The starting design is an 83-residue minibinder that lays its first two helices against a bacterial DUF465 domain-containing protein, covering a helical stretch of that target and an adjoining loop.

Target sequence: MDEDLIAELEEKLIRLREEHQDMDHAIDRVMAQQPIDFVAVQRMKKRKLQLKDMINKIESEMLPDIIA

Starting design: SIRSQIEQVVEQARADVRNHPPAEARPYLRIYIEILEELLAQLQAMQAAGGGGEGLTLAEIAADIRMAREAIRELRRLLRRLQ

Modelled complex:
Amino acid sequence: MDEDLIAELEEKLIRLREEHQDMDHAIDRVMAQQPIDFVAVQRMKKRKLQLKDMINKIESEMLPDIIA
Amino acid sequence: SIRSQIEQVVEQARADVRNHPPAEARPYLRIYIEILEELLAQLQAMQAAGGGGEGLTLAEIAADIRMAREAIRELRRLLRRLQ
């Protein structure tokens, strides 16, 4: 895997990890409100799971055995 | 409304079971069960306080609790079928 592709994937991982963390904080904020908008929480948790799957896939493509 | 939210969560769960392979649907169902359990906990807290901050009567809160419990049971049955 060439150096430019690795750098591109690492940059994408940084963005996806930031989105995942931001989603965690957003979910916490919505759940701290009254009344709780559970439909919004549903959508956010589903998106968070999708982000995690994307991160895992890229990590597997890059360095699966070294990171383990 | 609380009832409308319960119905929307259940409908999405059924849709995801229909539209996705089991490996994708299982984690979605776990999320939806967690959401319904949080909603149930909110309803139970309102009931313990003697009435809802939402203007709901105790009878309405009790009915919504029953509805949330039934929804959780349904989603758990769906999840078992996917395992």
């Amino acid at each position: 895997m060439d150096e430019d592709l690795i750098a591109e994937l690492e940059e994408k991982l940084i963005r996806l990890r930031e989105e995942h963390q931001d989603m965690d904080h957003a979910i916490d904020r919505v759940m701290a409100q009254q009344p709780i908008d559970f439909v919004a929480v549903q959508r956010m948790k589903k998106r968070k799971l999708q982000l995690k799957d994307m991160i895992n896939k890229i990590e597997s493509e890059m360095l699966p055995d070294i990171i383990a | 409304s609380i009832r409308s939210q319960i119905e929307q969560v259940v409908e999405q769960a059924r849709a995801d079971v229909r539209n996705h392979p089991p490996a994708e649907a299982r984690p979605y169902l776990r999320i939806y069960i967690e959401i319904l359990e949080e909603l149930l906990a909110q309803l139970q807290a309102m009931q313990a306080a003697g009435g809802g901050g939402e203007g709901l009567t105790l009878a309405e809160i009790a009915a919504d609790i029953r509805m949330a419990r039934e929804a959780i049971r349904e989603l758990r049955r769906l999840l078992r079928r996917l395992q």

At one end of the site, binder residues Q5, I35, E38, L39 and Q42 gather around the aromatic ring of target F38. At the other, binder P27, Y28 and I31 cover target L49. Between them lie the target's own Q42 and two lysines, K45 and K46, which form salt bridges with binder E34 and D16, respectively. All structures and outcomes here are computed predictions; no binding was measured.

## Mutant 1: I31G

In short, I31G is predicted to bind far worse than the starting design. The isoleucine, on helix 2, rests against target K45 and L49, and with glycine the binder has no reliable placement. Glycine removes that nonpolar surface and may also loosen the helix.

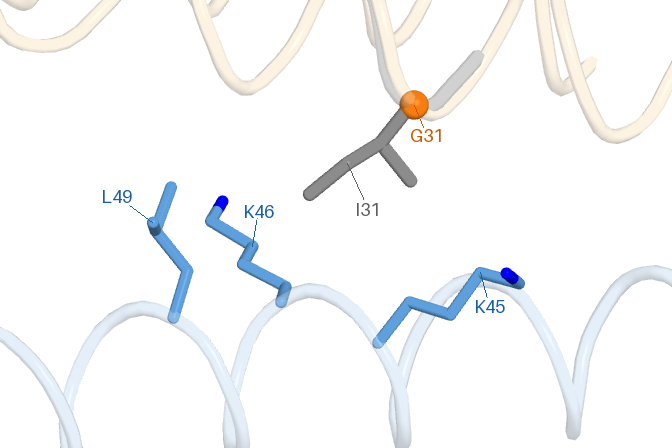
I31G laid onto the earlier design's pose, with the old side chain in gray, the new residue in orange and target K45, K46 and L49 in blue. Throughout, dashed lines are the polar contacts of just the one model drawn; the text follows the consensus of the predictions, so the two can differ.

## Mutant 2: I31Y

The I31Y mutant's predicted affinity for the target decreases. Its pose is uncertain, so the tyrosine's contacts are unknown. Since both a smaller and a larger residue lose ground, the space beside target K45 and L49 seems to suit a medium-sized aliphatic side chain.

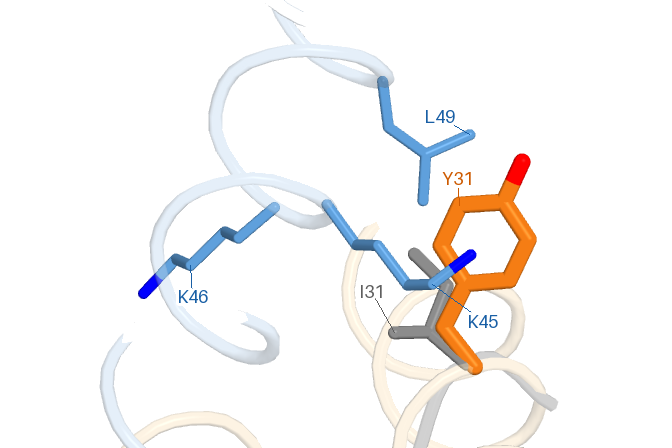
I31Y beside target K45, K46 and L49.

## Mutant 3: Q5S/I35F

After Q5S/I35F, modelled binding is sharply reduced. Binder Q5 hydrogen-bonds to the backbone of target F38 and V39, while I35 sits centrally against target F38, V41, Q42 and K45. No clear pose emerges for the mutant. Serine may be too short, or phenylalanine too bulky, but the effects cannot be separated.

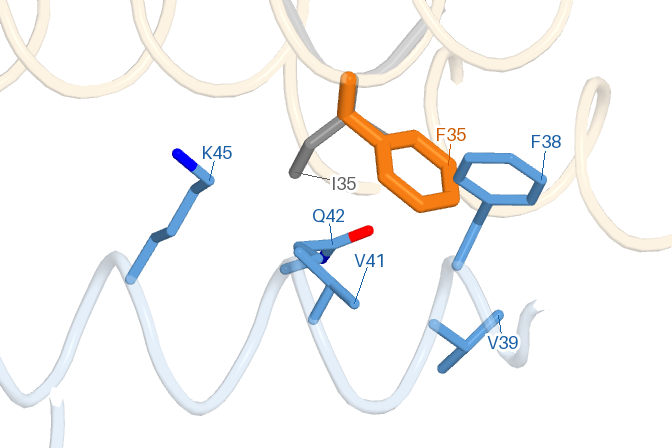
I35F laid onto the earlier pose, with target F38, V39, V41, Q42 and K45.

## Mutant 4: Y28D

The Y28D mutant is expected to associate less readily than the running best. The tyrosine, on helix 2, lies against target K46 and L49. Aspartate could in principle pair with the lysine, but it offers little to a leucine, and the mutant cannot be placed with confidence.

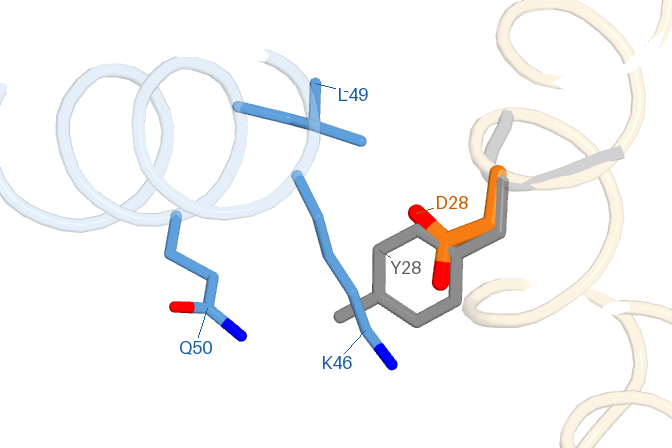
Y28D laid onto the earlier pose, near target K46, L49 and Q50.

## Mutant 5: L39M/Q42E

L39M/Q42E is predicted to leave the binder holding the target far less tightly. Both original residues touch target F38, and binder Q42 also hydrogen-bonds to target Q34. The new contacts are unresolved. Glutamate loses the amide's hydrogen-bond donor and brings a charge near an aromatic ring, a plausible cost that this pair does not isolate.

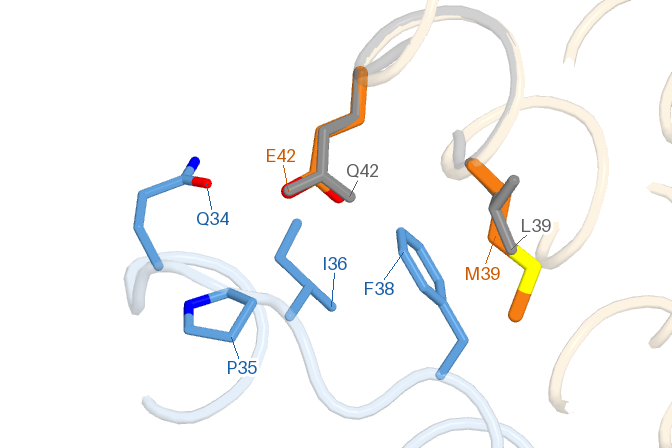
L39M/Q42E laid onto the earlier pose, with target Q34, P35, I36 and F38.

## Mutant 6: L39F

For L39F, the prediction comes down to worse binding. The binder's leucine contacts target F38, and although two aromatic rings can pack well together, the mutant finds no dependable pose. A rigid ring may fit this spot less easily than an aliphatic chain.

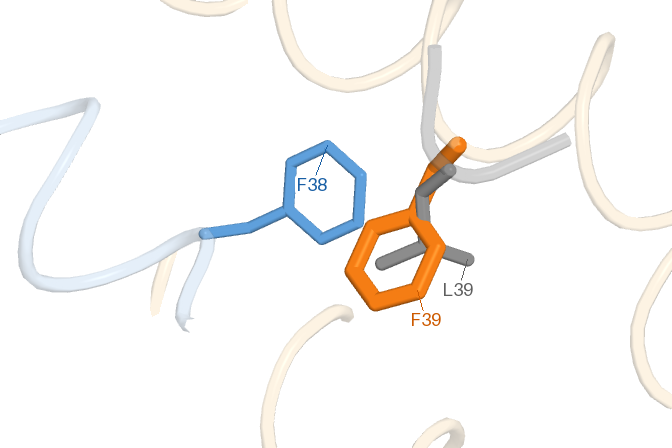
L39F next to target F38.

## Mutant 7: Q5L

The computed affinity of the Q5L mutant falls. Leucine could still lie against target F38 and V39, but its side chain cannot hydrogen-bond to their backbone as glutamine does. The pose becomes uncertain, which suggests that those bonds help to position helix 1.

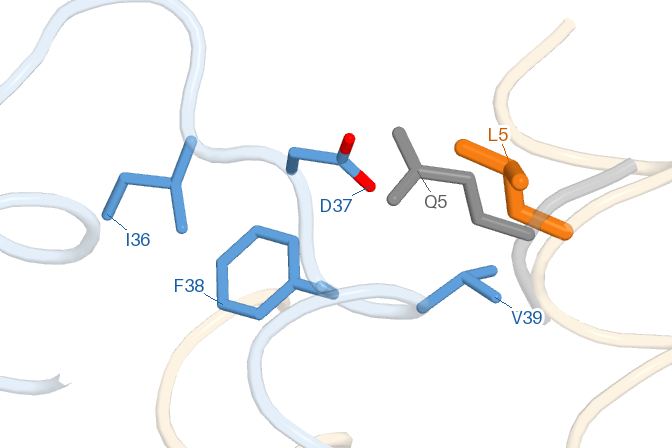
Q5L laid onto the earlier pose, beside target I36, D37, F38 and V39.

## Mutant 8: P27V

Predicted binding after P27V is greatly reduced. The proline sits early in helix 2 and touches target L49; with valine, no trustworthy arrangement appears. Valine is also nonpolar, so this contact does not explain so large a loss. The starting design remains the running best.

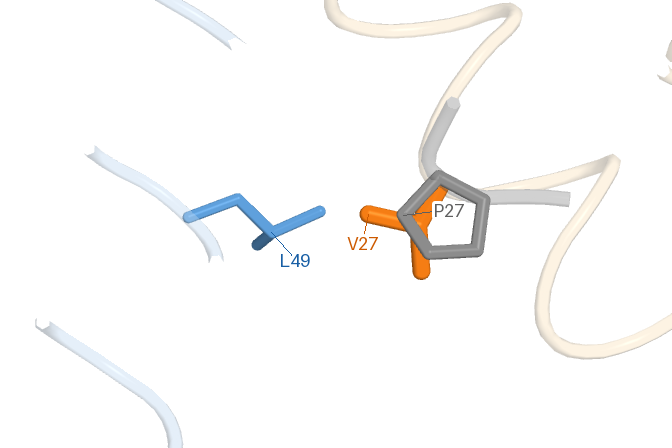
P27V next to target L49.

## Mutant 9: I35V

The I35V mutant is predicted to associate far more readily than the running best, and takes its place. Shorter by one carbon, valine keeps the isoleucine's contacts with target F38 and Q42 and gives up those with V41 and K45. Elsewhere, binder Y32 gains a hydrogen bond to target K46, while binder Q12 slips off target Q42. A smaller residue at the centre may let the surrounding helix seat more comfortably.

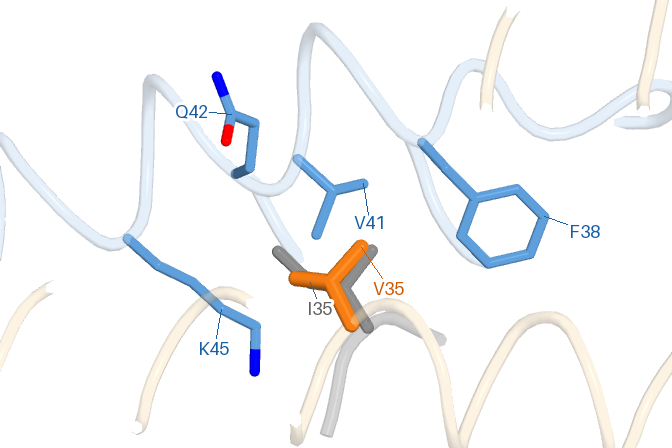
I35V among target F38, V41, Q42 and K45.

## Mutant 10: V35M/L39F

V35M/L39F is expected to loosen the hold of the new running best. Methionine reaches target V41 and K45 again, and binder F39 stays against target F38. Binder I2 picks up a contact and Q5 shifts its backbone bonding, but the Y32 hydrogen bond to target K46 and the E34 salt bridge to target K45 disappear. Added bulk may displace these polar pairs. L39F is unfavorable alone in the starting design, so methionine need not be responsible.

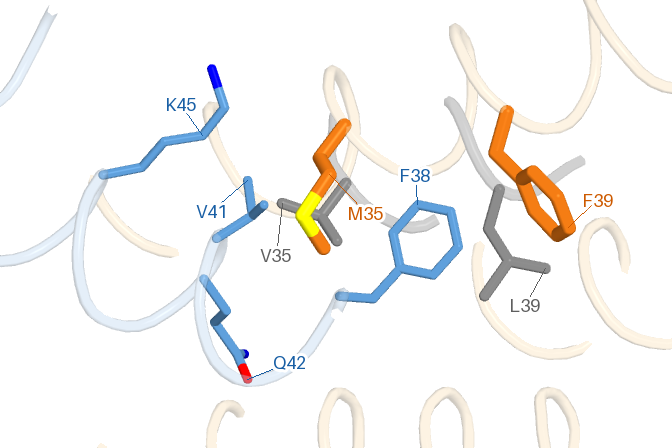
V35M/L39F with target F38, V41, Q42 and K45.

## Mutant 11: Q12N/Q42H

After Q12N/Q42H, modelled binding improves, and both mutations join I35V in the running best. Binder Q12 only grazes the target, whereas the shorter N12 lies against target Q42 and hydrogen-bonds to it. Binder H42 trades the glutamine's bond to target Q34 for contact with I36, while still touching F38. Binder Q5 also gains a bond to the target's I36 backbone, and V9 meets target Q42. Either mutation, or both, could supply the gain.

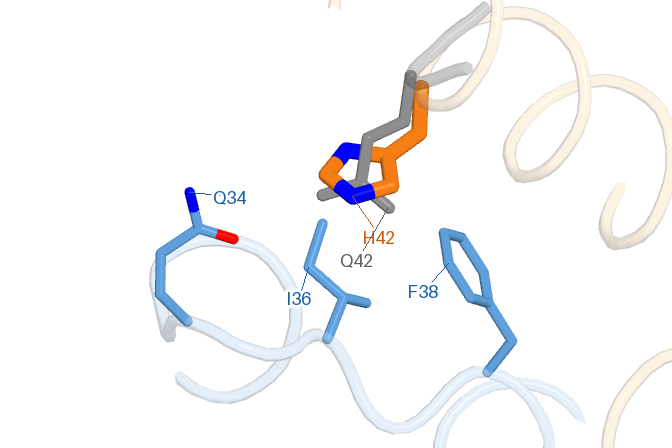
Q42H in the binder, beside target Q34, I36 and F38.

## Mutant 12: L39M

Put briefly, L39M brings no real change in predicted binding and is not kept. Methionine touches target F38 as leucine does, though binder V9 loses contact with target Q42. This tolerance points toward Q42E as the trouble in L39M/Q42E, with the caution that the surrounding design has since changed.

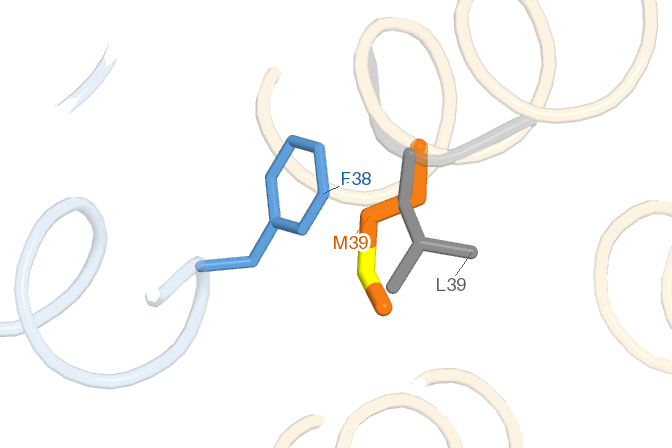
L39M next to target F38.

## Mutant 13: V9T/V35Y

The V9T/V35Y mutant's computed affinity drops steeply. Both valines touch target Q42, with V35 also against target F38, and their replacement leaves the pose undefined. Crowding by tyrosine would agree with the other results at position 35, although a polar threonine on helix 1 may contribute.

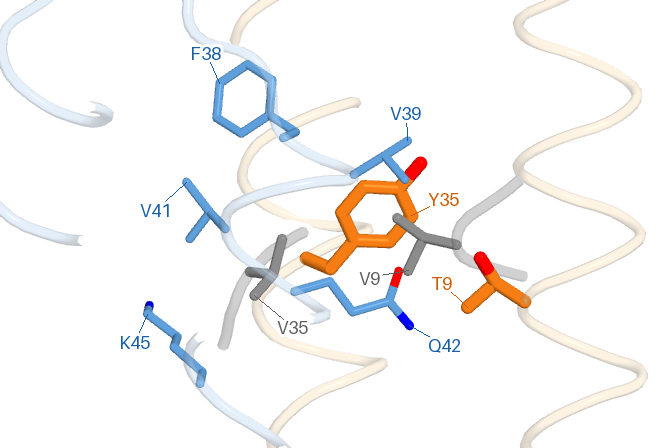
V9T/V35Y with target F38, V39, V41, Q42 and K45.

## Mutant 14: I2F/Y28M

The I2F/Y28M mutant is expected to associate about as readily as the running best, which stays in place. Binder I2 has no steady partner, whereas F2 reaches target F38. Binder M28 retains target K46 but loses the tyrosine's contact with L49 and hydrogen bond to Q50. A gain may offset a loss, or both may be minor.

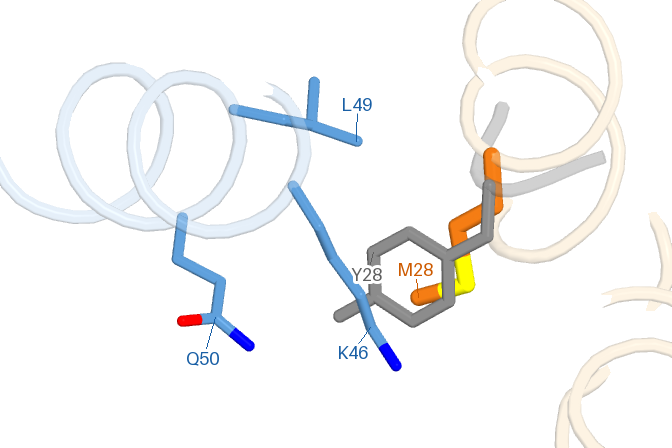
Y28M near target K46, L49 and Q50.

## Mutant 15: P27D

P27D is predicted to leave binding about as tight, and is not carried forward. Aspartate still touches target L49, although it lies near the like charge of target D53. Proline and aspartate both suit the first turn of a helix better than valine does, which may explain the contrast with P27V, made in an earlier design.

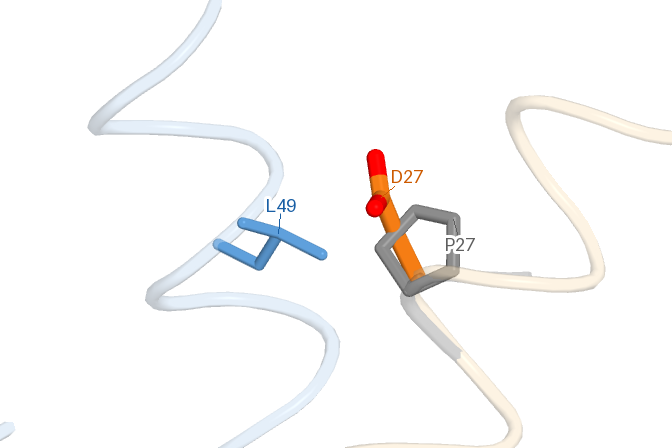
P27D next to target L49.

## Mutant 16: E11R

The forecast for E11R is essentially unchanged binding, and the running best keeps its glutamate. Neither side chain at this helix 1 position makes a lasting contact with the target, which probably explains why even a charge reversal is tolerated.

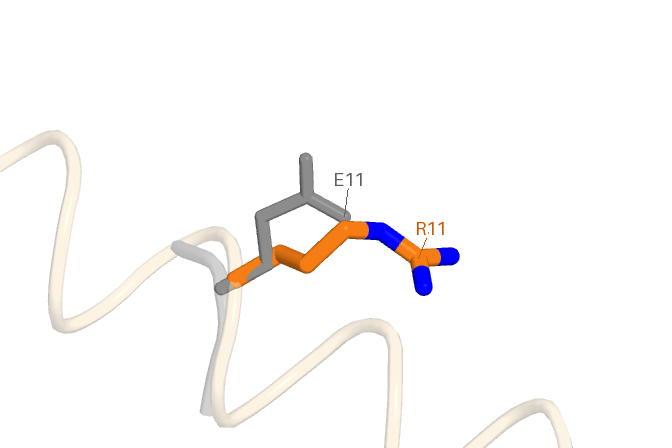
E11R, with no target residue close enough to be drawn.

## Mutant 17: E54F

The E54F mutant's predicted affinity is maintained, and the mutation is not retained. The glutamate, in a binder loop, touches target P35; phenylalanine touches target Q34 as well. Extra contact from a loop at the rim of the site appears to add little.

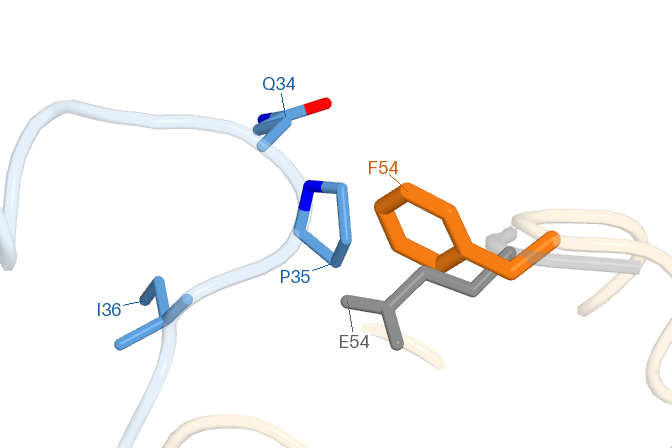
E54F beside target Q34, P35 and I36.

## Mutant 18: Y32D

Computed binding improves after Y32D, and this mutant becomes the running best. Just before the change, the tyrosine simply leans on target Q42. Aspartate hydrogen-bonds to that glutamine and forms a salt bridge with target K46. The backbone of binder V9 also gains a hydrogen bond to target Q42, and binder I31 reaches target K46. A compact carboxylate seems a better match than a large ring for this patch of amide and amine donors.

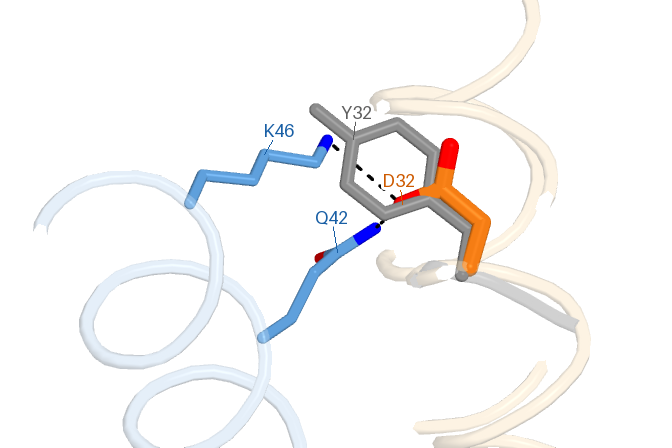
Y32D with target Q42 and K46.

## The resulting design

The best design overall carries Q12N/Y32D/I35V/Q42H. It is predicted to bind far better than the starting design, with a confidently modelled interface.

Final sequence: SIRSQIEQVVENARADVRNHPPAEARPYLRIDIEVLEELLAHLQAMQAAGGGGEGLTLAEIAADIRMAREAIRELRRLLRRLQ

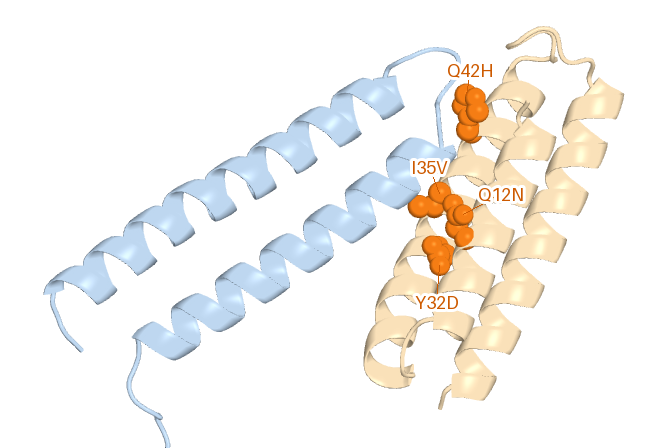
The whole final complex, with the target in pale blue, the binder in pale orange and the side chains that differ from the start as orange spheres.

## What the predictions favor

Around target F38, the predictions favor nonpolar contact without excess bulk. Valine at binder position 35 gives the clearest gain, and every mutant with a larger residue there fares worse, though each also carries a second mutation. Position 39 accepts leucine or methionine, while phenylalanine is disfavored. Position 5 prefers glutamine, whose amide bonds to the target backbone. Histidine at position 42 belongs to a favorable pair of mutations, and glutamate to an unfavorable one.

In the polar middle of the site, the predictions favor short hydrogen-bonding side chains facing target Q42: aspartate at binder position 32 and, on evidence shared with Q42H, asparagine at 12. Acidic residues meet the lysines, with binder D16 and D32 pairing with target K46, and E34 and E38 with target K45. Of these acids, only D32 is tested directly.

Near target L49, the predictions favor isoleucine at binder position 31 over glycine or tyrosine. Position 28 appears to need a sizeable, largely nonpolar side chain, so aspartate is best avoided there. Position 27 accepts proline or aspartate but does poorly with valine. The changes tried at peripheral positions 11 and 54 make little difference to predicted binding.